Side-chain substitutions in a minibinder against dihydroneopterin aldolase

The target is dihydroneopterin aldolase, with the sequence: MPTDAQNACFEAGIKFGSLYHQFAGTPVSPESADSLARAIEESIANQPYCEAVRVTIRRDELEAALEDATADYTELTGRFLDVEMDIEYEGTAVQTKMEMEDGYPLMKLVSVEE

The starting minibinder has the sequence: QPPFEFDLNSFDLKLVEDEFKASISLLKTLIPGSISFDEIRSLASKLIRFVKATNGDLKITRAEFIEWVVSQ

Predicted starting complex, target first:
């Protein structure tokens, strides 16, 4: 039977993967970045076990990507995205954050508090 | 478009591939030792083949998924 820490890690991973699966590829501009970040947070924060979710879309990285482009938007990818997610499962809390590893977004465990 | 709301007590690995890779990463960091992204990708492939061979589809429960990952 899974432990509470294992269940919390499962929940964090599922929520992050769903976040990335659902929102990666969404058109985003420096002007729309903050609105999109808040929408992503709201889509996840109401889900069971989610204590907090913090999403930042890096406007400086968006501006750099658009520097000599003819378009004023790009597609949201992990390059532009910072995610931190705190999950509580049956009294056990885990803190997680997104890291890009070999061009792929993975959630990493920051801490476990039982 | 509504938030992510599917039931995680039983899920189809094909539909949630990114989700279970993220969960594999977090679950393996609870166990002593480090795991690389290549190892995570290998475990994900092994799990998919195992579930398909055993069940004839890609369905697995939450408990089965967690217990399988931890046992590897």
């Amino acid at each position: 039977m899974p432990t509470d820490a294992q269940n919390a890690c499962f929940e964090a991973g599922i929520k992050f993967g769903s976040l990335y699966h659902q929102f990666a590829g969404t058109p985003v501009s420096p002007e729309s970045a903050d609105s999109l970040a808040r929408a992503i947070e709201e889509s996840i924060a109401n889900q069971p076990y989610c204590e907090a979710v913090r999403v930042t879309i890096r406007r400086d990285e968006l501006e750099a990507a658009l520097e000599d482009a003819t378009a004023d938007y790009t597609e949201l990818t992990g390059r532009f995205l910072d995610v931190e997610m705190d999950i509580e499962y049956e009294g056990t809390a885990v803190q997680t954050k997104m890291e890009m590893e070999d061009g792929y977004p993975l959630m990493k465990l920051v801490s476990v508090e039982e | 478009q509504p938030p992510f709301e599917f039931d995680l007590n039983s899920f189809d690995l094909k539909l949630v591939e990114d989700e279970f890779k993220a969960s594999i990463s977090l679950l393996k960091t609870l166990i002593p030792g480090s795991i690389s992204f290549d190892e995570i990708r290998s475990l994900a492939s092994k799990l998919i083949r195992f579930v398909k061979a055993t069940n004839g589809d890609l369905k697995i429960t939450r408990a089965e998924f967690i217990e399988w990952v931890v046992s590897q």

All structures and outcomes described here come from computational prediction, and none has been confirmed by experiment.

Each step is compared with the template, the best design so far, which is initially the starting binder. The first mutation, Leu27Phe, replaces a leucine in the binder's first helix that rests against target Gln6. Predicted affinity decreases, and the template is kept. The variant cannot be placed on the target with confidence, so its contacts are unknown. A rigid aromatic ring may fit this site less well than a branched aliphatic chain.

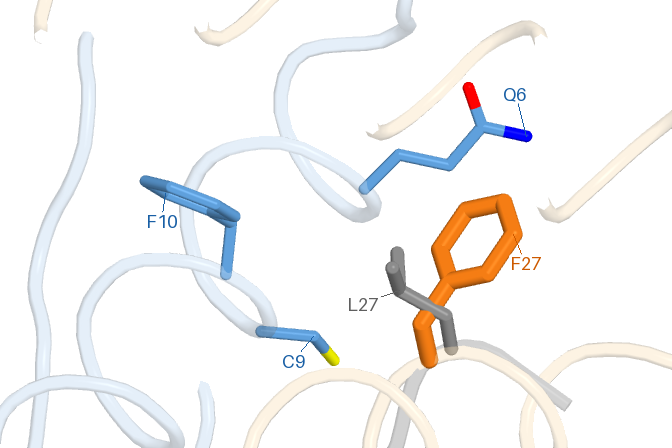
Leu27Phe near target Gln6, Cys9 and Phe10, with the old side chain in gray, the new one in orange and target residues in blue. The close-ups each come from a single predicted structure, whose polar contacts are dashed; some don't hold up in repeat predictions, and the text doesn't count them.

Glu67Leu alters the binder's third helix, where the glutamate hydrogen-bonds to the backbone of target Met1 and lies against target Pro2. The variant is far inferior by the score and is dropped. No reliable binding mode emerges. Leucine's side chain cannot form hydrogen bonds, which suggests that the polar link to the target's N-terminus matters.

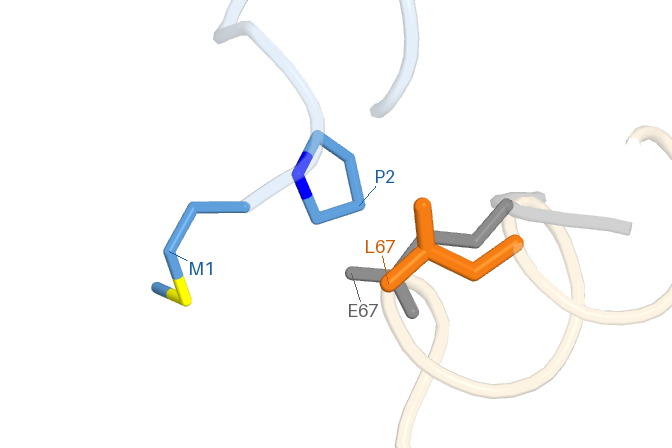
Glu67Leu beside target Met1 and Pro2.

Ser23Asp changes a first-helix serine that hydrogen-bonds to the target backbone at Phe10 and Ile14. The mutation is predicted to impair binding severely and is discarded. The binder's position becomes uncertain. A carboxylate pressed against this largely nonpolar stretch of helix would probably lose its water without finding a compensating charge.

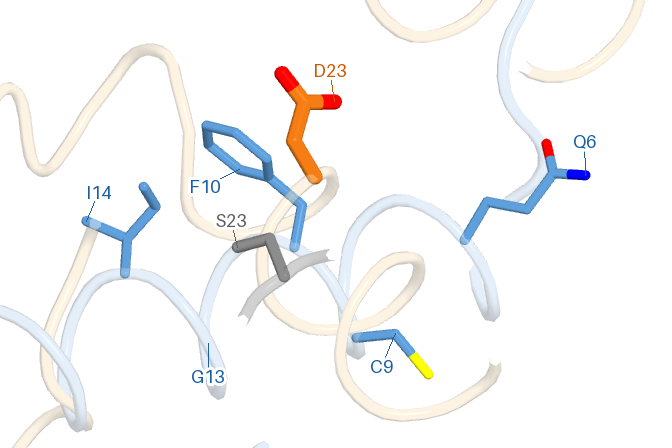
Ser23Asp, laid onto the template's pose, with target Gln6, Cys9, Phe10, Gly13 and Ile14.

Glu19Gln concerns a first-helix glutamate lying against target Ile14, Gly17 and Ser18. Predicted affinity increases, and the variant becomes the template. The glutamine keeps the contacts with Ile14 and Gly17 and forms a hydrogen bond to the target's Ser18. An amide of nearly the same shape is likely easier to bury than a carboxylate, and it can donate hydrogen bonds as well as accept them.

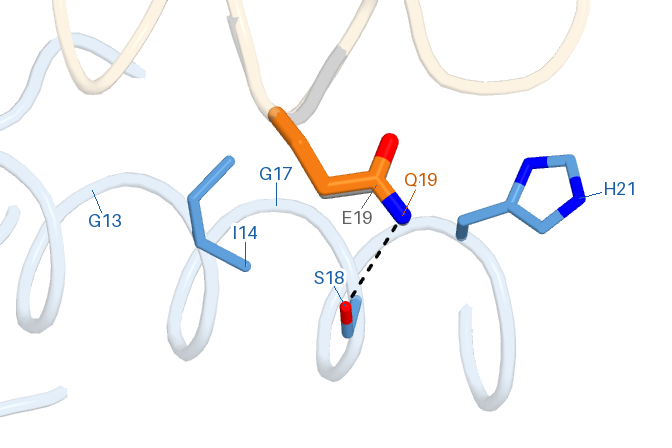
Glu19Gln with target Gly13, Ile14, Gly17, Ser18 and His21.

The next step is Ser23Ala/Ala63Glu. In the current template the serine bonds to the backbone of target Ile14, while the alanine, in the third helix, touches target Pro2. This pair is superior by the score, and both mutations are carried forward. Ala23 sits against target Gly13, Glu63 still touches Pro2, and binder Arg62 gains a hydrogen bond to target Tyr89. A methyl group plausibly suits the shallow surface over a glycine, consistent with the poor result for aspartate, but the two mutations share the credit.

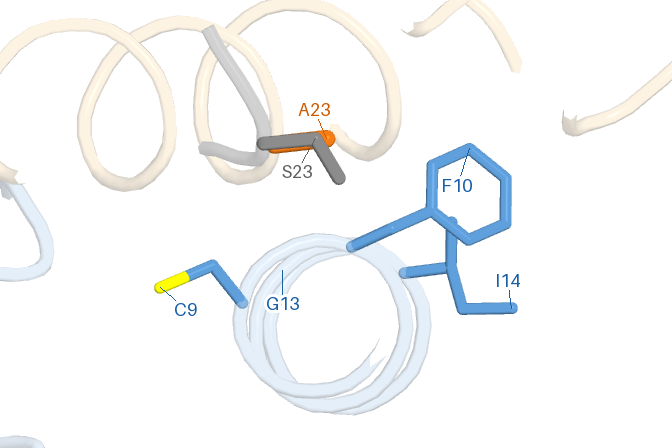
Ser23Ala with target Cys9, Phe10, Gly13 and Ile14.

Glu63Lys reverses the charge of the residue next to target Pro2. Predicted affinity is essentially unchanged, so the template retains glutamate. The lysine touches target Met1 as well as Pro2. Since either charge serves, the contact probably relies on the hydrocarbon part of the side chain.

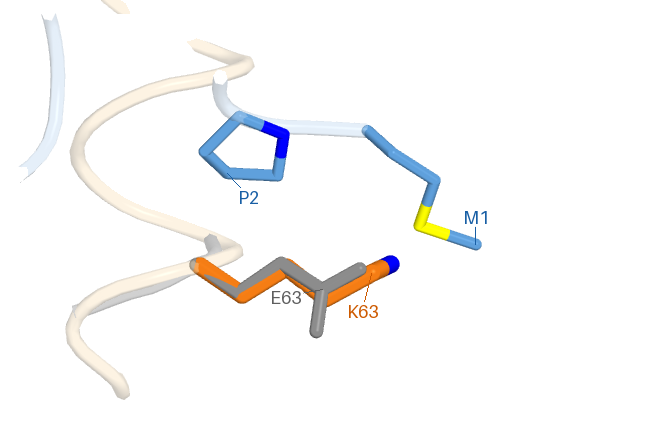
Glu63Lys beside target Met1 and Pro2.

Leu27Ser returns to the leucine that rests on target Gln6. The variant is much less likely to bind, by the model, and is set aside. The serine only grazes target Cys9 and Phe10. Nearby, binder Ala23 shifts from target Gly13 to Phe10 and Ile14, and binder Ala22 leaves target Phe16. Taken with the phenylalanine result, this suggests that position 27 needs a nonpolar group of about leucine's size to seat the helix.

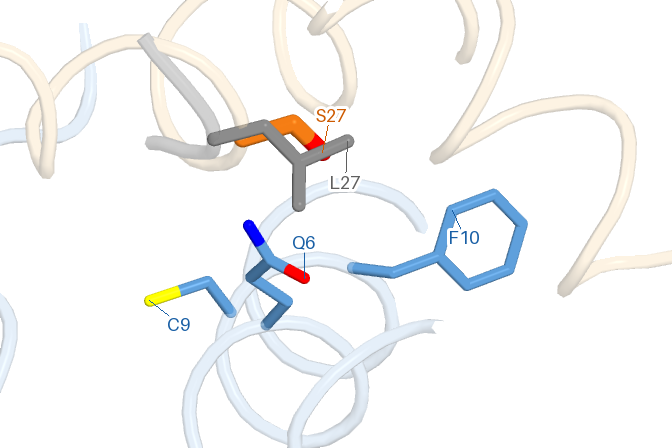
Leu27Ser with target Gln6, Cys9 and Phe10.

Asp18Ser replaces a first-helix aspartate that, in this template, lies against target Gly17. The mutation is predicted to improve binding and is adopted. The serine keeps that contact and hydrogen-bonds to the Gly17 backbone. Binder Asp12 also reaches target His21, although binder Ala22 loses its contact with target Phe16. Glycine leaves the main chain accessible, and a short hydroxyl side chain seems well suited to approach it.

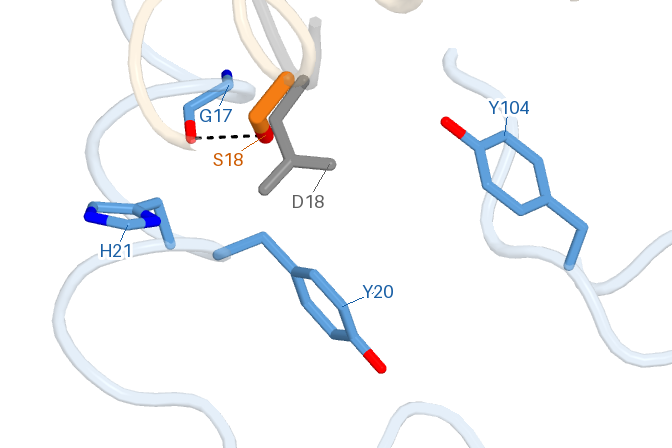
Asp18Ser with target Gly17, Tyr20, His21 and Tyr104.

Thr29Phe/Leu30Tyr/Arg62Tyr/Glu63Met changes two binder helices at once. Thr29 brushes target Leu109, and Leu30 nestles among target Ala5, Gln6, Cys9 and Leu109. Arg62 lies on target Phe10, forms a salt bridge with Glu11 and hydrogen-bonds to Tyr89, while Glu63 touches target Pro2. Predicted affinity decreases sharply, and none of the four is kept. The model finds no convincing placement. Crowding by the rings at 29 and 30 and loss of the salt bridge are both plausible causes, which this step cannot separate.

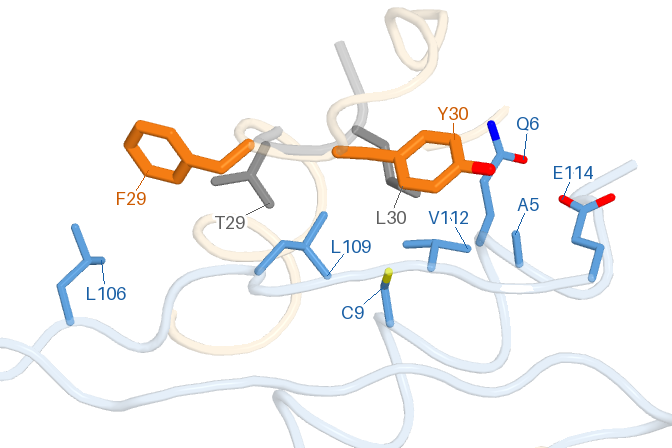
Leu30Tyr and Thr29Phe with target Ala5, Gln6, Cys9, Leu106, Leu109, Val112 and Glu114.

In Ser18Ala/Leu26Lys, the binder's serine is the one bonded to the backbone of target Gly17. The leucine, also in the first helix, reaches between the target's helix and strands to touch Cys9, Ala12, Thr96, Met107, Lys108 and Leu109. By the score the pair is greatly inferior, and the template stands. The complex is too uncertain for contacts to be assigned. Putting a charge in a mostly nonpolar pocket is likely costly, though the missing hydroxyl at 18 may also contribute.

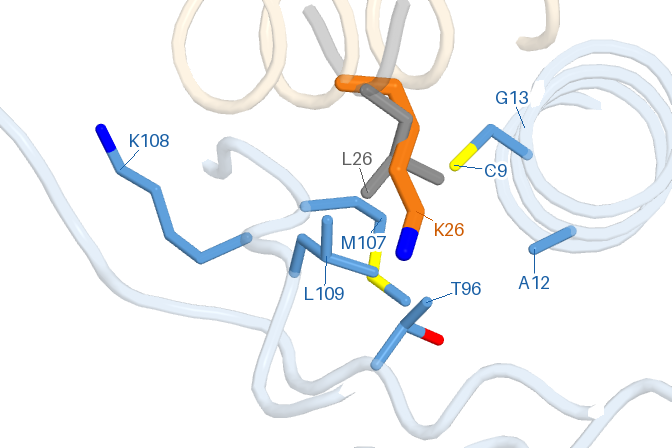
Leu26Lys, laid onto the template's pose, with target Cys9, Ala12, Gly13, Thr96, Met107, Lys108 and Leu109.

Thr29Val exchanges a hydroxyl for a methyl group on the binder residue that brushes target Leu109. It is predicted to impair binding greatly and is not retained. The valine actually makes fuller contact with Leu109, so the contacts do not explain the loss. The hydroxyl may have a role that a nonpolar group cannot fill.

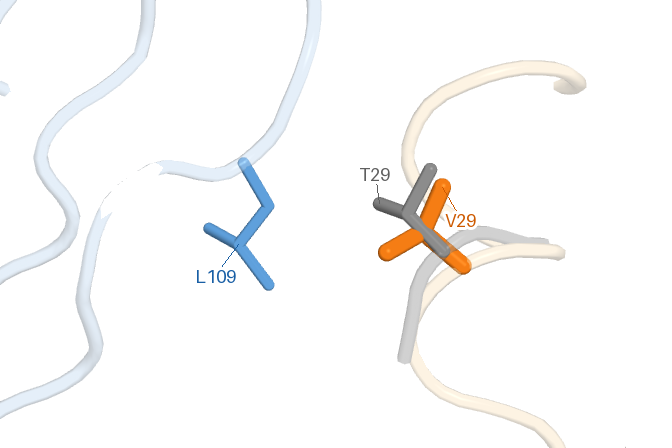
Thr29Val beside target Leu109.

Leu15Glu/Phe20Met/Lys46Glu includes one interface residue, the first-helix leucine lying against target Ser18 and His21. Binder Phe20, in the same helix, and Lys46, in the second, have no persistent contact with the target. The variant is more likely to bind, by the model, and all three mutations enter the template. Glu15 keeps both contacts and hydrogen-bonds to the target's Ser18, while binder Gln19 now rests on that serine without bonding to it. A polar side chain plausibly suits this polar patch, but Met20 and Glu46, still without target contacts, could act through the binder's fold or charge.

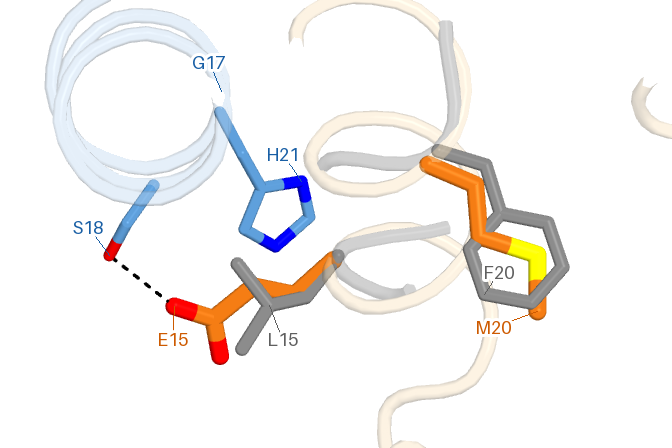
Leu15Glu and Phe20Met with target Gly17, Ser18 and His21.

Phe6Ala removes a ring from the binder's first strand that lies on target Phe10 and Ile14. Predicted affinity decreases markedly, and the phenylalanine stays. Alanine makes no lasting contact, and although binder Gln19 recovers its hydrogen bond to target Ser18, that does not compensate. Covering these two hydrophobic side chains appears to be an important part of the interface.

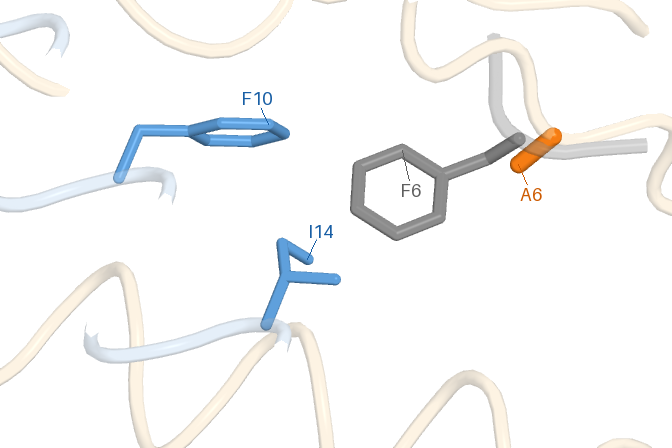
Phe6Ala with target Phe10 and Ile14.

Leu13Pro alters a residue at the start of the binder's first helix that makes no regular contact with the target. The variant is about equal by the score, and the template is unchanged. The proline likewise stays clear of the target. It is probably tolerated because the first turn of a helix does not need the backbone NH that proline lacks.

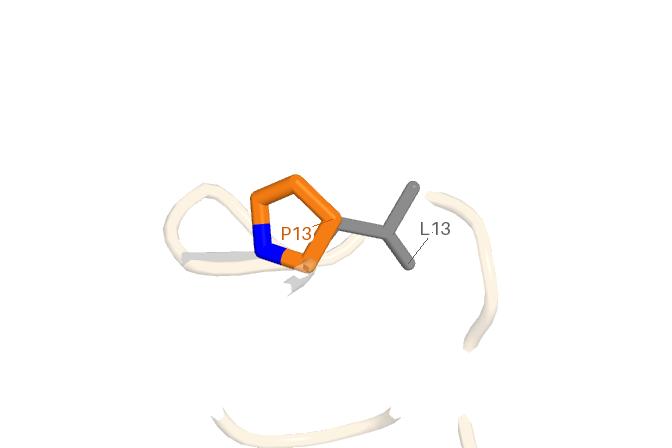
Leu13Pro, with no target residue close enough to be drawn.

Leu13Pro/Lys21Glu/Leu26Val/Pro32Ser combines that mutation with three others along the first helix. Binder Leu13 and Pro32 lie away from the target, Lys21 grazes target Tyr104, and Leu26 occupies the pocket by target Cys9 and Met107. The combination is predicted to improve binding and becomes the template. Val26 touches only Cys9 and Met107, and the other three new residues make no stable contact. Binder Thr29 now meets target Lys108, while binder Glu15 lies less closely against target Ser18. The smaller valine may let the helix settle differently. Proline alone had little effect, but the gain cannot be assigned to any one mutation.

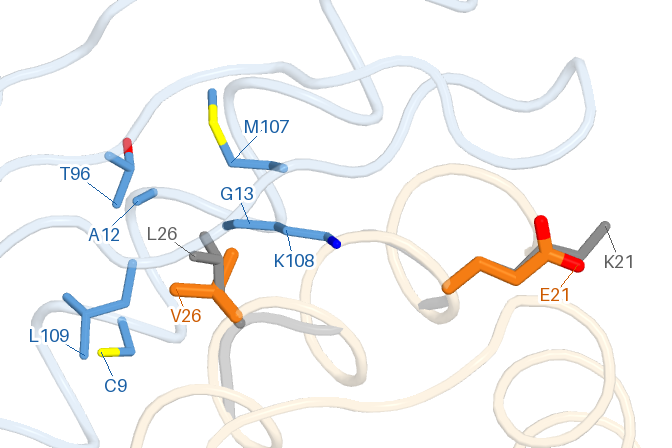
Leu26Val and Lys21Glu with target Cys9, Ala12, Gly13, Thr96, Met107, Lys108 and Leu109.

The following step is Pro13Ser/Ser25Met/Val26Ala/Leu30Asp. Binder Pro13 is clear of the target, Ser25 hydrogen-bonds to the backbone of target Met107, Val26 touches target Cys9 and Met107, and Leu30 contacts target Ala5, Gln6, Cys9 and Leu109. This variant is inferior by the score and is dropped. Met25 trades the hydrogen bond for contacts with target Phe16, Leu106 and Met107, and binder Thr29 and Ile31 gain main-chain hydrogen bonds to target Leu109. However, Ala26 retains only Cys9 and Asp30 only Leu109. The loss of nonpolar packing and of the serine's bond may together outweigh the additions.

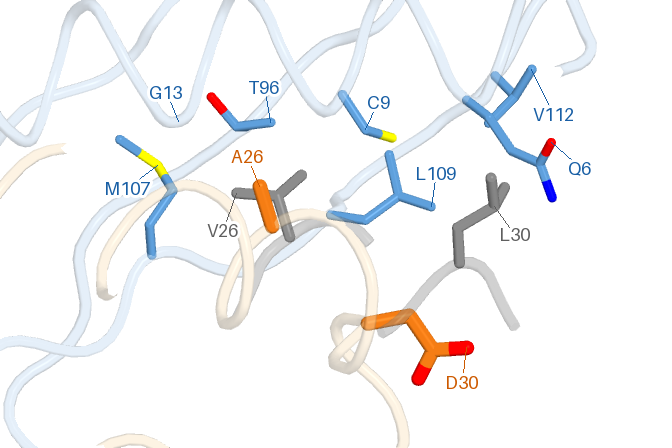
Val26Ala and Leu30Asp with target Gln6, Cys9, Gly13, Thr96, Met107, Leu109 and Val112.

Ser18Asn changes the binder serine that bonds to the backbone of target Gly17. By the model, the variant is far less likely to bind, and serine is retained. No dependable complex is predicted. Asparagine can form hydrogen bonds, but like aspartate it is larger than serine, so space is the likely constraint.

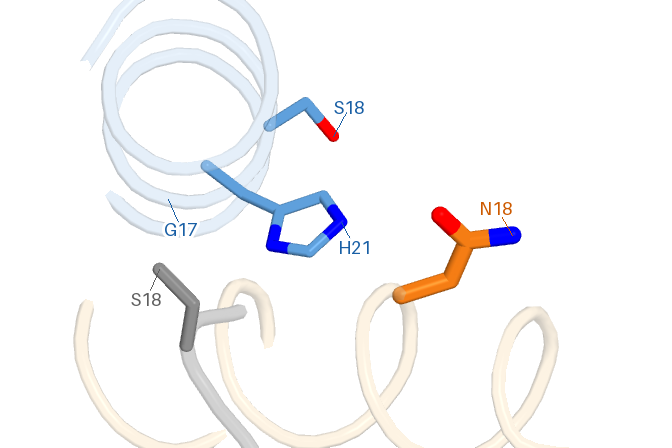
Ser18Asn, laid onto the template's pose, with target Gly17, Ser18 and His21.

Lys14Tyr/Phe37Met replaces a first-helix lysine that skims target His21 and a second-helix phenylalanine that rests on target Tyr104. Predicted affinity stays about level, and neither mutation is adopted. The tyrosine also only skims His21, while the methionine touches target Tyr104 and Leu106. Unless the two effects cancel, a flexible nonpolar chain can stand in for the ring at 37.

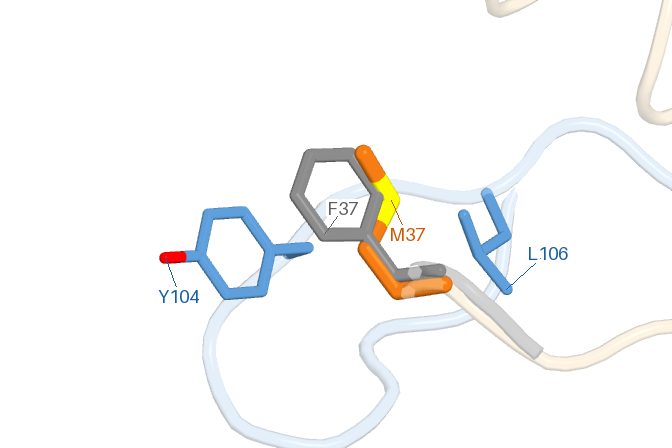
Phe37Met beside target Tyr104 and Leu106.

The best design overall is therefore the template produced by Leu13Pro/Lys21Glu/Leu26Val/Pro32Ser, which also carries Leu15Glu, Asp18Ser, Glu19Gln, Phe20Met, Ser23Ala, Lys46Glu and Ala63Glu. It is far superior to the starting binder by the score, and its interface is predicted with confidence.

Its sequence is: QPPFEFDLNSFDPKEVESQMEAAISVLKTLISGSISFDEIRSLASELIRFVKATNGDLKITREEFIEWVVSQ

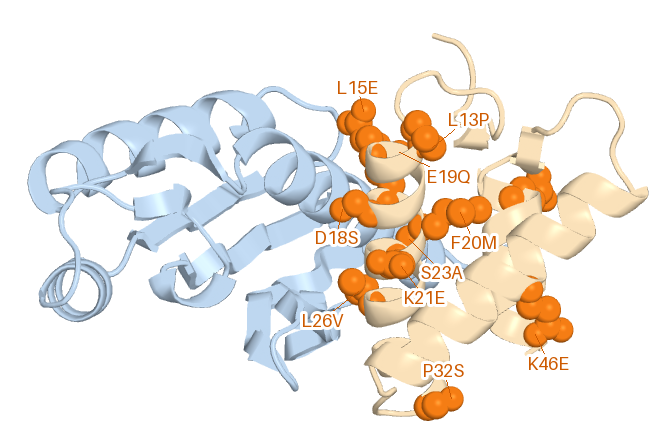
The whole final complex, with the target in pale blue, the binder in pale orange and the side chains that differ from the start as orange spheres.

The predictions favor a binder that covers the nonpolar face of the target's N-terminal helix with closely fitted side chains. Binder Phe4, Phe6, Phe65 and Ile66 gather around target Phe10, with the first two also covering Ile14, though only Phe6 was tested. Toward target Cys9, the preferred residues are aliphatic ones of moderate size, valine or leucine at binder position 26 and leucine at 27 and 30. Over target Gly13 and Gly17, the best design keeps its side chains small, with alanine at 22 and 23 and serine at 18.

Around this core, the predictions favor specific polar partners. Binder Gln19 and Glu15 bond to target Ser18, and binder Arg62 pairs with target Glu11. The target's backbone is engaged at Met107 by binder Ser25, at Met1 by binder Glu67 and, in the best design, at Leu109 by binder Thr29. Binder positions 13 and 63, and probably 37, allow some latitude. The changes to avoid are a charge at 23, a larger side chain at 18, a ring or a small polar residue at 27, loss of the ring at 6, and nonpolar replacements at 29 or 67. Charges at 26 or 30 are also suspect, although they were tried only alongside other mutations.